The binder covered a surface made mostly of loops, where aromatic side chains lay among acidic ones and exposed backbone. That surface belonged to a bacterial plasmid pRiA4b Orf3-like domain-containing protein.

Target sequence: MKTFIFRTKLLSDKKVAREIEVLENTNLYKLAGAIVDAYDFDFDHCFGFFSKITDGLCFDSERKYELFTDIPDVEQTGAGSVEKTKIGGVWRAAGDKMLFLFDYGDDWRFVVELVGFGEKRQRTKYPRLLKKVGIAPPQYEEVGEEENM

Starting minibinder, 93 residues: MEEILRILYEFLEFAEDFAARNPKYKEKLEPLRRFARALIAGIERGEIDEEEAEEYLRAIFNDLSYFFRRDGEFSGDEEGRELFRVREEYFRQ

Predicted starting complex, target first:
Amino acid sequence: MKTFIFRTKLLSDKKVAREIEVLENTNLYKLAGAIVDAYDFDFDHCFGFFSKITDGLCFDSERKYELFTDIPDVEQTGAGSVEKTKIGGVWRAAGDKMLFLFDYGDDWRFVVELVGFGEKRQRTKYPRLLKKVGIAPPQYEEVGEEENM
Amino acid sequence: MEEILRILYEFLEFAEDFAARNPKYKEKLEPLRRFARALIAGIERGEIDEEEAEEYLRAIFNDLSYFFRRDGEFSGDEEGRELFRVREEYFRQ
Repeated sequence: MKTFIFRTKLLSDKKVAREIEVLENTNLYKLAGAIVDAYDFDFDHCFGFFSKITDGLCFDSERKYELFTDIPDVEQTGAGSVEKTKIGGVWRAAGDKMLFLFDYGDDWRFVVELVGFGEKRQRTKYPRLLKKVGIAPPQYEEVGEEENM
Repeated sequence: MEEILRILYEFLEFAEDFAARNPKYKEKLEPLRRFARALIAGIERGEIDEEEAEEYLRAIFNDLSYFFRRDGEFSGDEEGRELFRVREEYFRQ
């Protein structure tokens, strides 16, 4: 089975990077979880993938994938389903990139680049963290106990 | 599941009023309102089970918390704090 190798970088600080290897049958929902885990964040927010690589408005992206797009009678934005879309339908060649938006409030943004392919290794768990560069910022800023609920 | 639906309907009612009072945040809030409407629809159609619904409810409110954190611009919004108190009571059970 083929694998995909992604390099992810924090848009706000591209020196912070993680490289991960995932199976080719991985959907975008599972890829999102793998990216979030690679930065030691909890996978506890909404998210989407967008073709427009920007720190500004990305919702007008030509290609986009979000939660809840498959439910009938819901407003259509043109977004594809993160659950039904596999990574091979989004990244087709080395160098292809997407924006990963995690947390529509705090607006965490990652550039997700396909850098290559591999072969599935026996007795190896996937997703696989291949490289860790830089110190990831904390997902939540520390505040006094009275400020946290 | 009825409690999850009630919380989502309360969020949508709050969010409509909040967006009207704060037009510059209307675009930022709109995806969360859309997600809540979709989650309600999925629950009512039987397409989302209770564990999934709880995960999605948590995710939507975690994103929403950006506005109402203690050091946030809207930390004094009583309706927002009440909404979060109702949600926290649900998860305490």

All structures and binding outcomes here were computational estimates, and none was measured.

The binder's helix 2 lay across target F68 and Y104, while helix 3 met target H45, C46 and the D103–D106 loop. Replacements were always made in the binder, starting from the running best, and carried forward only if they improved on it.

## Round 1

With A38→R + Y56→K + A59→L, predicted affinity decreased. In helix 2, R38 kept alanine's contact with target F68 and added a salt bridge to E66 and hydrogen bonds nearby. In helix 3, L59 reached target D44 as well as H45, but K56 gave up tyrosine's hydrogen bond to target E83. Losing that aromatic residue, or confining a bulky arginine, may have outweighed the gains.

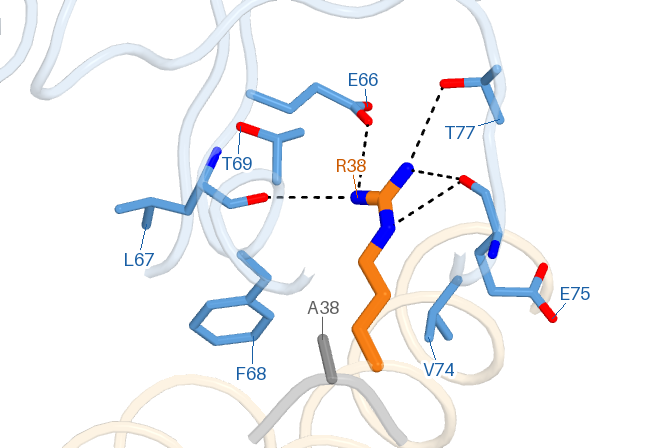
A38→R near target E66, F68 and E75, with the old side chain gray, the new one orange and target residues blue. Only one of the repeated predictions is pictured each time, with dashes for its possible hydrogen bonds; the text counts only contacts that most of the models share.

## Round 2

P31→S + R70→H + E79→Q weakened the modelled interaction. The binder's P31, in helix 2, had rested against target F59 and Y104; serine kept only Y104, and nearby K28 loosened its hold on the target loop. Binder H70 lost arginine's contact with target E147, and position 79 stayed off the interface. Reduced nonpolar contact may have contributed.

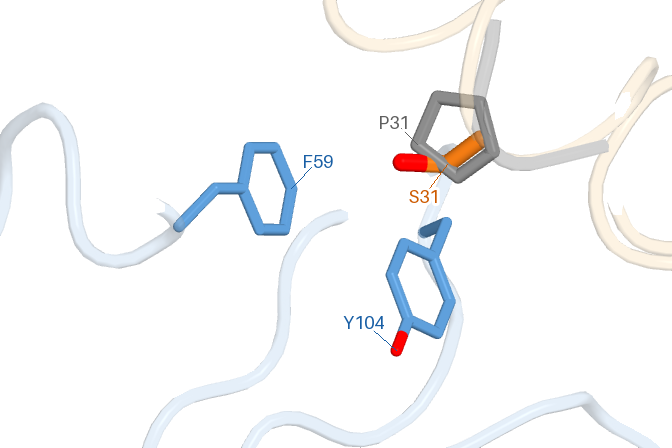
P31→S beside target F59 and Y104.

## Round 3

The calculation strongly disfavored A38→V + G42→K. Both helix 2 residues gained contacts: V38 reached beyond target F68 to I71 and V74, while K42, replacing a glycine that only grazed I71, met F68 and I71 and paired with target D70. Those gains did not explain the result, though a branched valine in a helix or a charge against hydrophobic groups could have been costly.

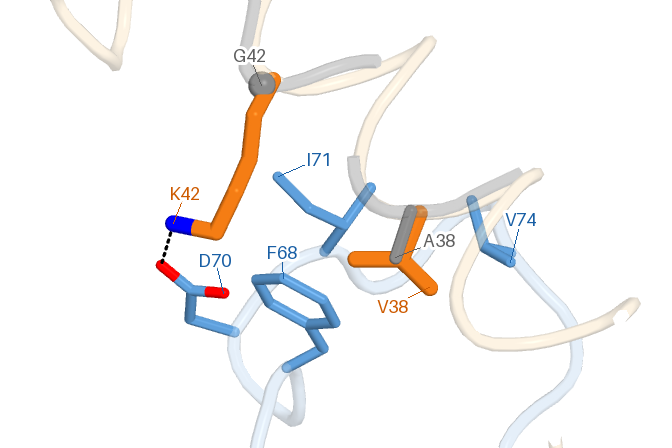
A38→V + G42→K among target F68, D70, I71 and V74.

## Round 4

G42→L + A59→W increased predicted affinity, and this design became the running best. L42 covered target F68 and I71 with a wholly nonpolar side chain. Where A59 had touched only target H45, the tryptophan spread across Y29, F43 through F47, and L67. Binder Y56 also gained a hydrogen bond to target Y29. Filling underused hydrophobic space probably helped, though the two replacements could not be credited separately.

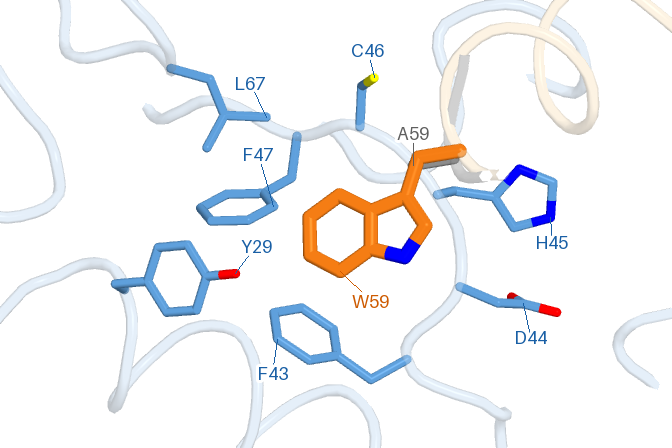
A59→W against target Y29, F43 through F47, and L67.

## Round 5

R70→H + E79→K left predicted affinity essentially unchanged. Neither binder position, in a loop and helix 4 respectively, had a steady target contact beforehand, and afterward H70 merely brushed target E141. Binder K28 lost its contacts with the target loop while F67 picked up G105, with no evident net cost.

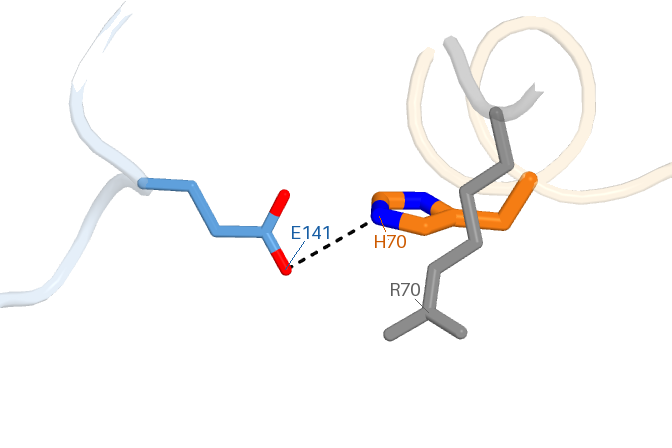
R70→H near target E141.

## Round 6

For K28→Q + P31→S + E55→K, the predicted effect was neutral. Q28 kept lysine's hydrogen bond to the target Y104 backbone but traded G105 for F59. S31 again lost target F59, and K55 formed a new hydrogen bond to target Y29. With binder E27 also reaching F59, other contacts may have compensated for the missing proline.

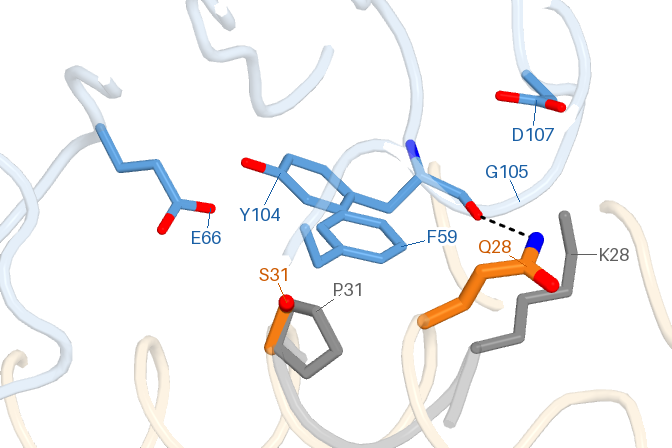
K28→Q + P31→S near target F59, Y104 and G105.

## Round 7

The modelled interaction grew stronger with E13→D + E30→K + F35→I, and all three were carried forward. Binder E30 had sat close to target E75, so lysine plausibly relieved repulsion, even without a steady contact of its own. The smaller I35 kept phenylalanine's contacts with target C46, F68 and Y104 but lost L67. Binder R34 gained hydrogen bonds to the target L67 and F68 backbone, and K28 a salt bridge to target D107. Position 13 remained off the interface, and no replacement was tested alone.

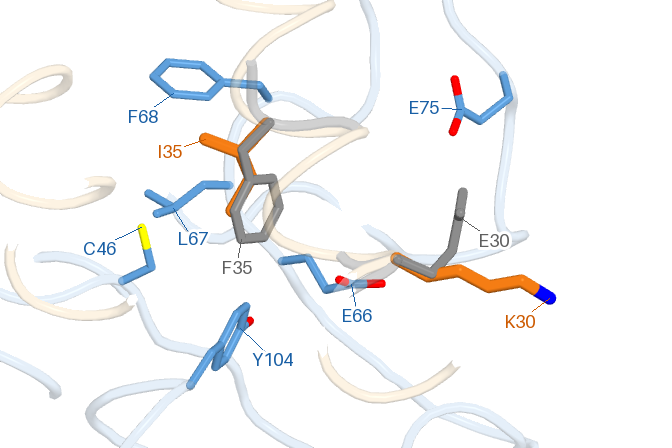
F35→I + E30→K near target C46, F68, E75 and Y104.

## Round 8

A19→L + P31→S + R37→A had a negative predicted effect. A37 could not keep arginine's salt bridge to target E75. S31 exchanged target F59 for a hydrogen bond to E66, while binder R34 lost its salt bridge to that same glutamate. Position 19 made no steady contact. Giving up charge pairs on an acidic surface was a plausible cause.

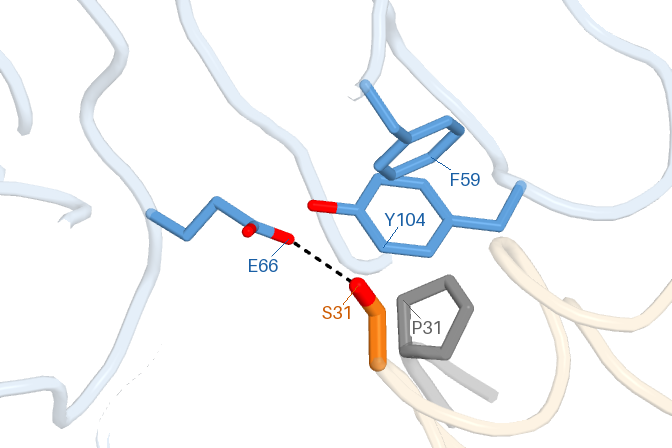
P31→S among target F59, E66 and Y104.

## Round 9

K28→Q + R81→Q made no real difference to the modelled interaction. Glutamine preserved the hydrogen bonds to the target Y104 and G105 backbone but lost the D107 salt bridge, suggesting that this charge pair was dispensable. Position 81, in helix 4, had no steady target contact either way.

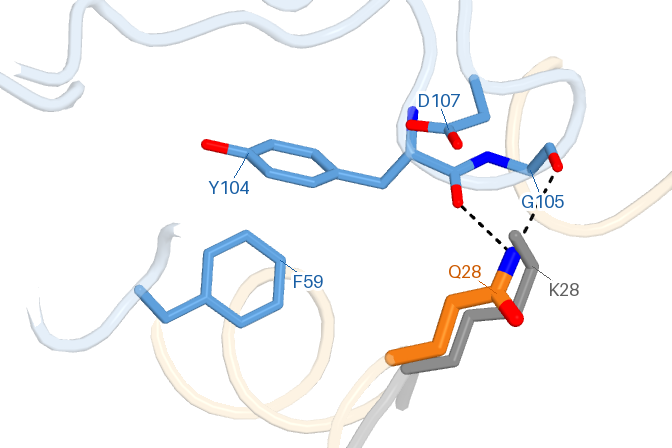
K28→Q beside target Y104, G105 and D107.

## Round 10

Predicted affinity fell sharply with I35→A + W59→F + D63→E. A35 retained target F68 but lost C46 and Y104, and the smaller ring of binder F59 no longer reached target Y29 or F47. E63 kept aspartate's hydrogen bonds to target H45, C46 and Y104 and added one to G105, still close to the like-charged D103. Thinner hydrophobic packing, the longer acid, or both could have been responsible.

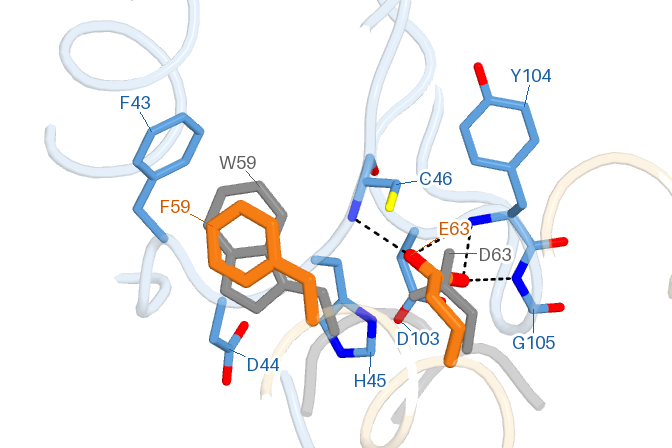
D63→E + W59→F against target F43 through C46 and D103 through G105.

## Round 11

The calculation was indifferent to K28→Q + I43→V. Q28 again held the target Y104 and G105 backbone without the D107 salt bridge. Binder position 43, in helix 2, made no steady target contact and apparently tolerated losing a methyl group.

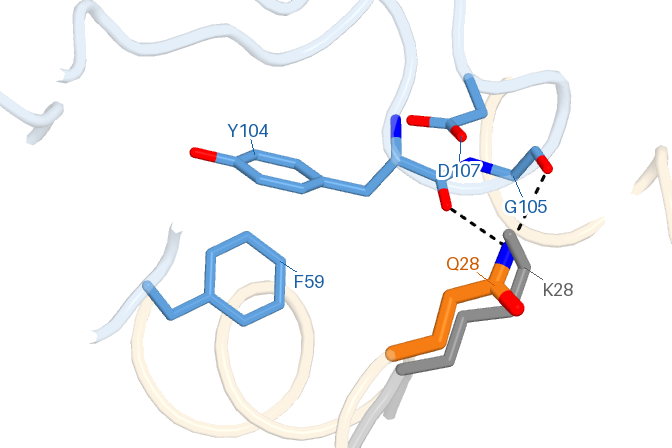
K28→Q near target Y104, G105 and D107.

## Round 12

K28→Q + L83→A made the modelled interaction much weaker. Q28 behaved as in rounds 9 and 11, where it was tolerated, which pointed to L83→A. Neither leucine nor alanine at this helix 4 position steadily touched the target, so the leucine may have supported the binder's own fold.

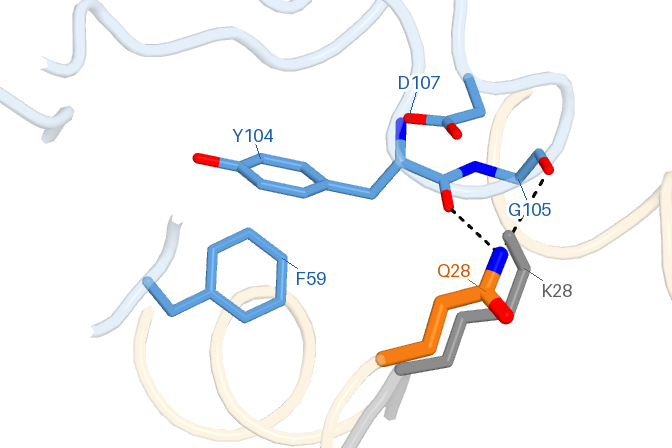
K28→Q with target F59, Y104, G105 and D107.

## Round 13

R45→Q + I60→M + Y66→K was heavily disfavored by the calculation. Q45 largely withdrew from target P72, and M60, like isoleucine, only skimmed target C46. Binder K66 kept tyrosine's contacts with target G105 and D106 and formed a salt bridge to D106, but binder R69 lost its own. The lysine may simply have displaced an existing charge pair while sacrificing a flat ring against the loop.

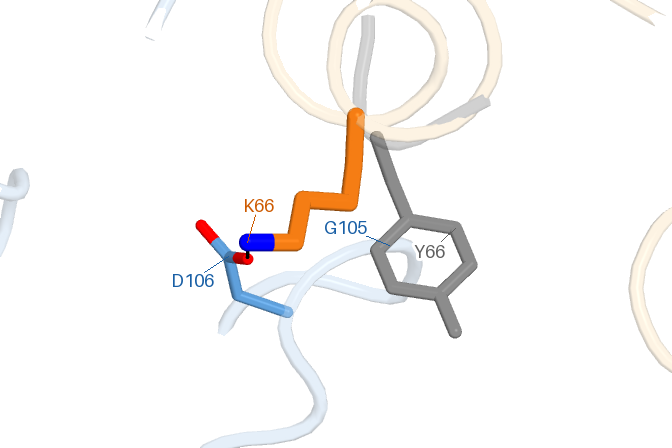
Y66→K beside target G105 and D106.

## Round 14

The predicted effect of K28→F + E88→Q was negative. F28 lay against target Y104 and G105, but its ring could supply neither the backbone hydrogen bonds nor the D107 salt bridge. In helix 4, Q88 lost glutamate's contact with target M149. Since glutamine had been tolerated at 28, the missing hydrogen bonds seemed more important than the charge.

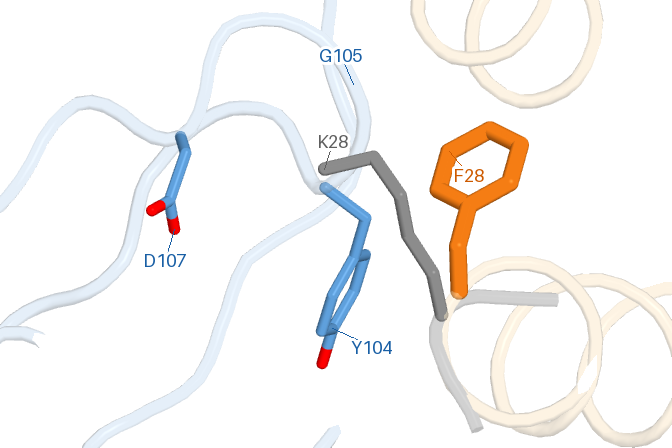
K28→F near target Y104, G105 and D107.

## Round 15

K28→Y + R45→K + D63→E brought a large decrease in predicted affinity. Y28 lost lysine's polar contacts and scarcely reached target Y104, and K45 kept little of arginine's contact with target P72. E63 again retained its network and added the target G105 backbone. Both designs with E63 fared far worse, but each carried other suspect replacements.

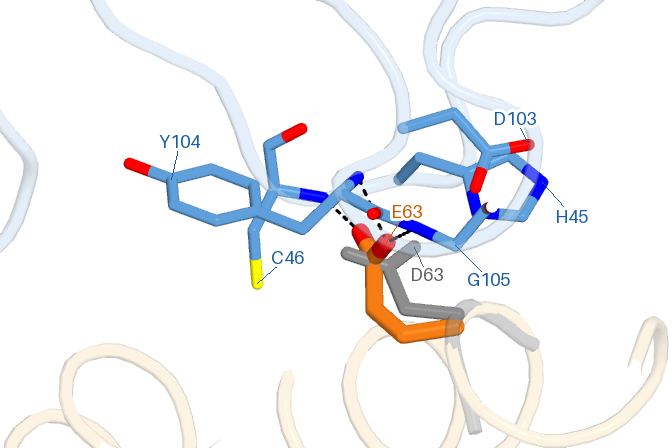
D63→E among target H45, C46 and D103 through G105.

## Round 16

With R34→N + W59→N, the modelled interaction weakened. N34 kept a hydrogen bond to the target F68 backbone but lost the one to L67 and the salt bridge to E66. N59 touched only target D44 and H45, vacating most of the surface tryptophan had covered. Both losses were consistent with side chains too short for their sites.

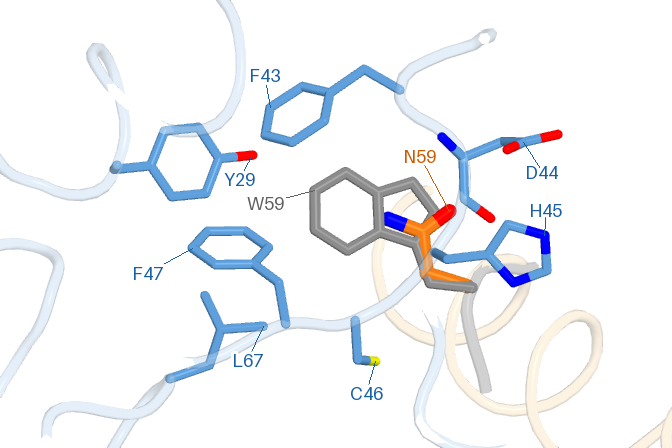
W59→N near target Y29, F43 through F47, and L67.

## What the predictions favored

The overall best came from round 7 and carried E13→D + E30→K + F35→I + G42→L + A59→W.

Final sequence: MEEILRILYEFLDFAEDFAARNPKYKEKLKPLRRIARALIALIERGEIDEEEAEEYLRWIFNDLSYFFRRDGEFSGDEEGRELFRVREEYFRQ

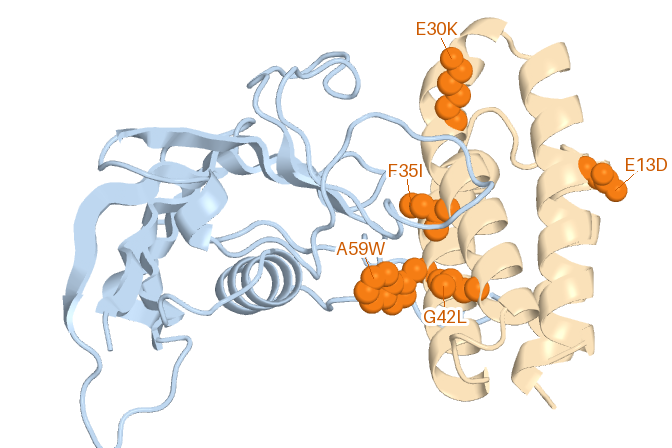
The final complex, with the target pale blue, the binder pale orange and side chains differing from the start as orange spheres.

The predictions favored a hydrophobic center on the binder: tryptophan at 59 over target Y29, F43–F47 and L67, isoleucine at 35 between target C46, F68 and Y104, and leucine at 42 against target F68 and I71. Binder A38 and Y56 completed the cover of F68.

Around it, the favored design paired binder R34, R37 and R69 with target E66, E75 and D106, and had no acid at 30. Position 28 suited a flexible hydrogen-bond donor, lysine or glutamine. Binder D63 bonded to target H45 and nearby backbone, while P31, R45 and Y66 covered the edges.

Disfavored designs had aromatics at 28, larger residues at 38, smaller ones in place of W59, alanine at 35, glutamate at 63, or lacked R34, R37, R45 or Y66, although all of these came in combinations. The predictions also favored keeping L83, despite its lack of steady target contact, and did not reward extra salt bridges by themselves.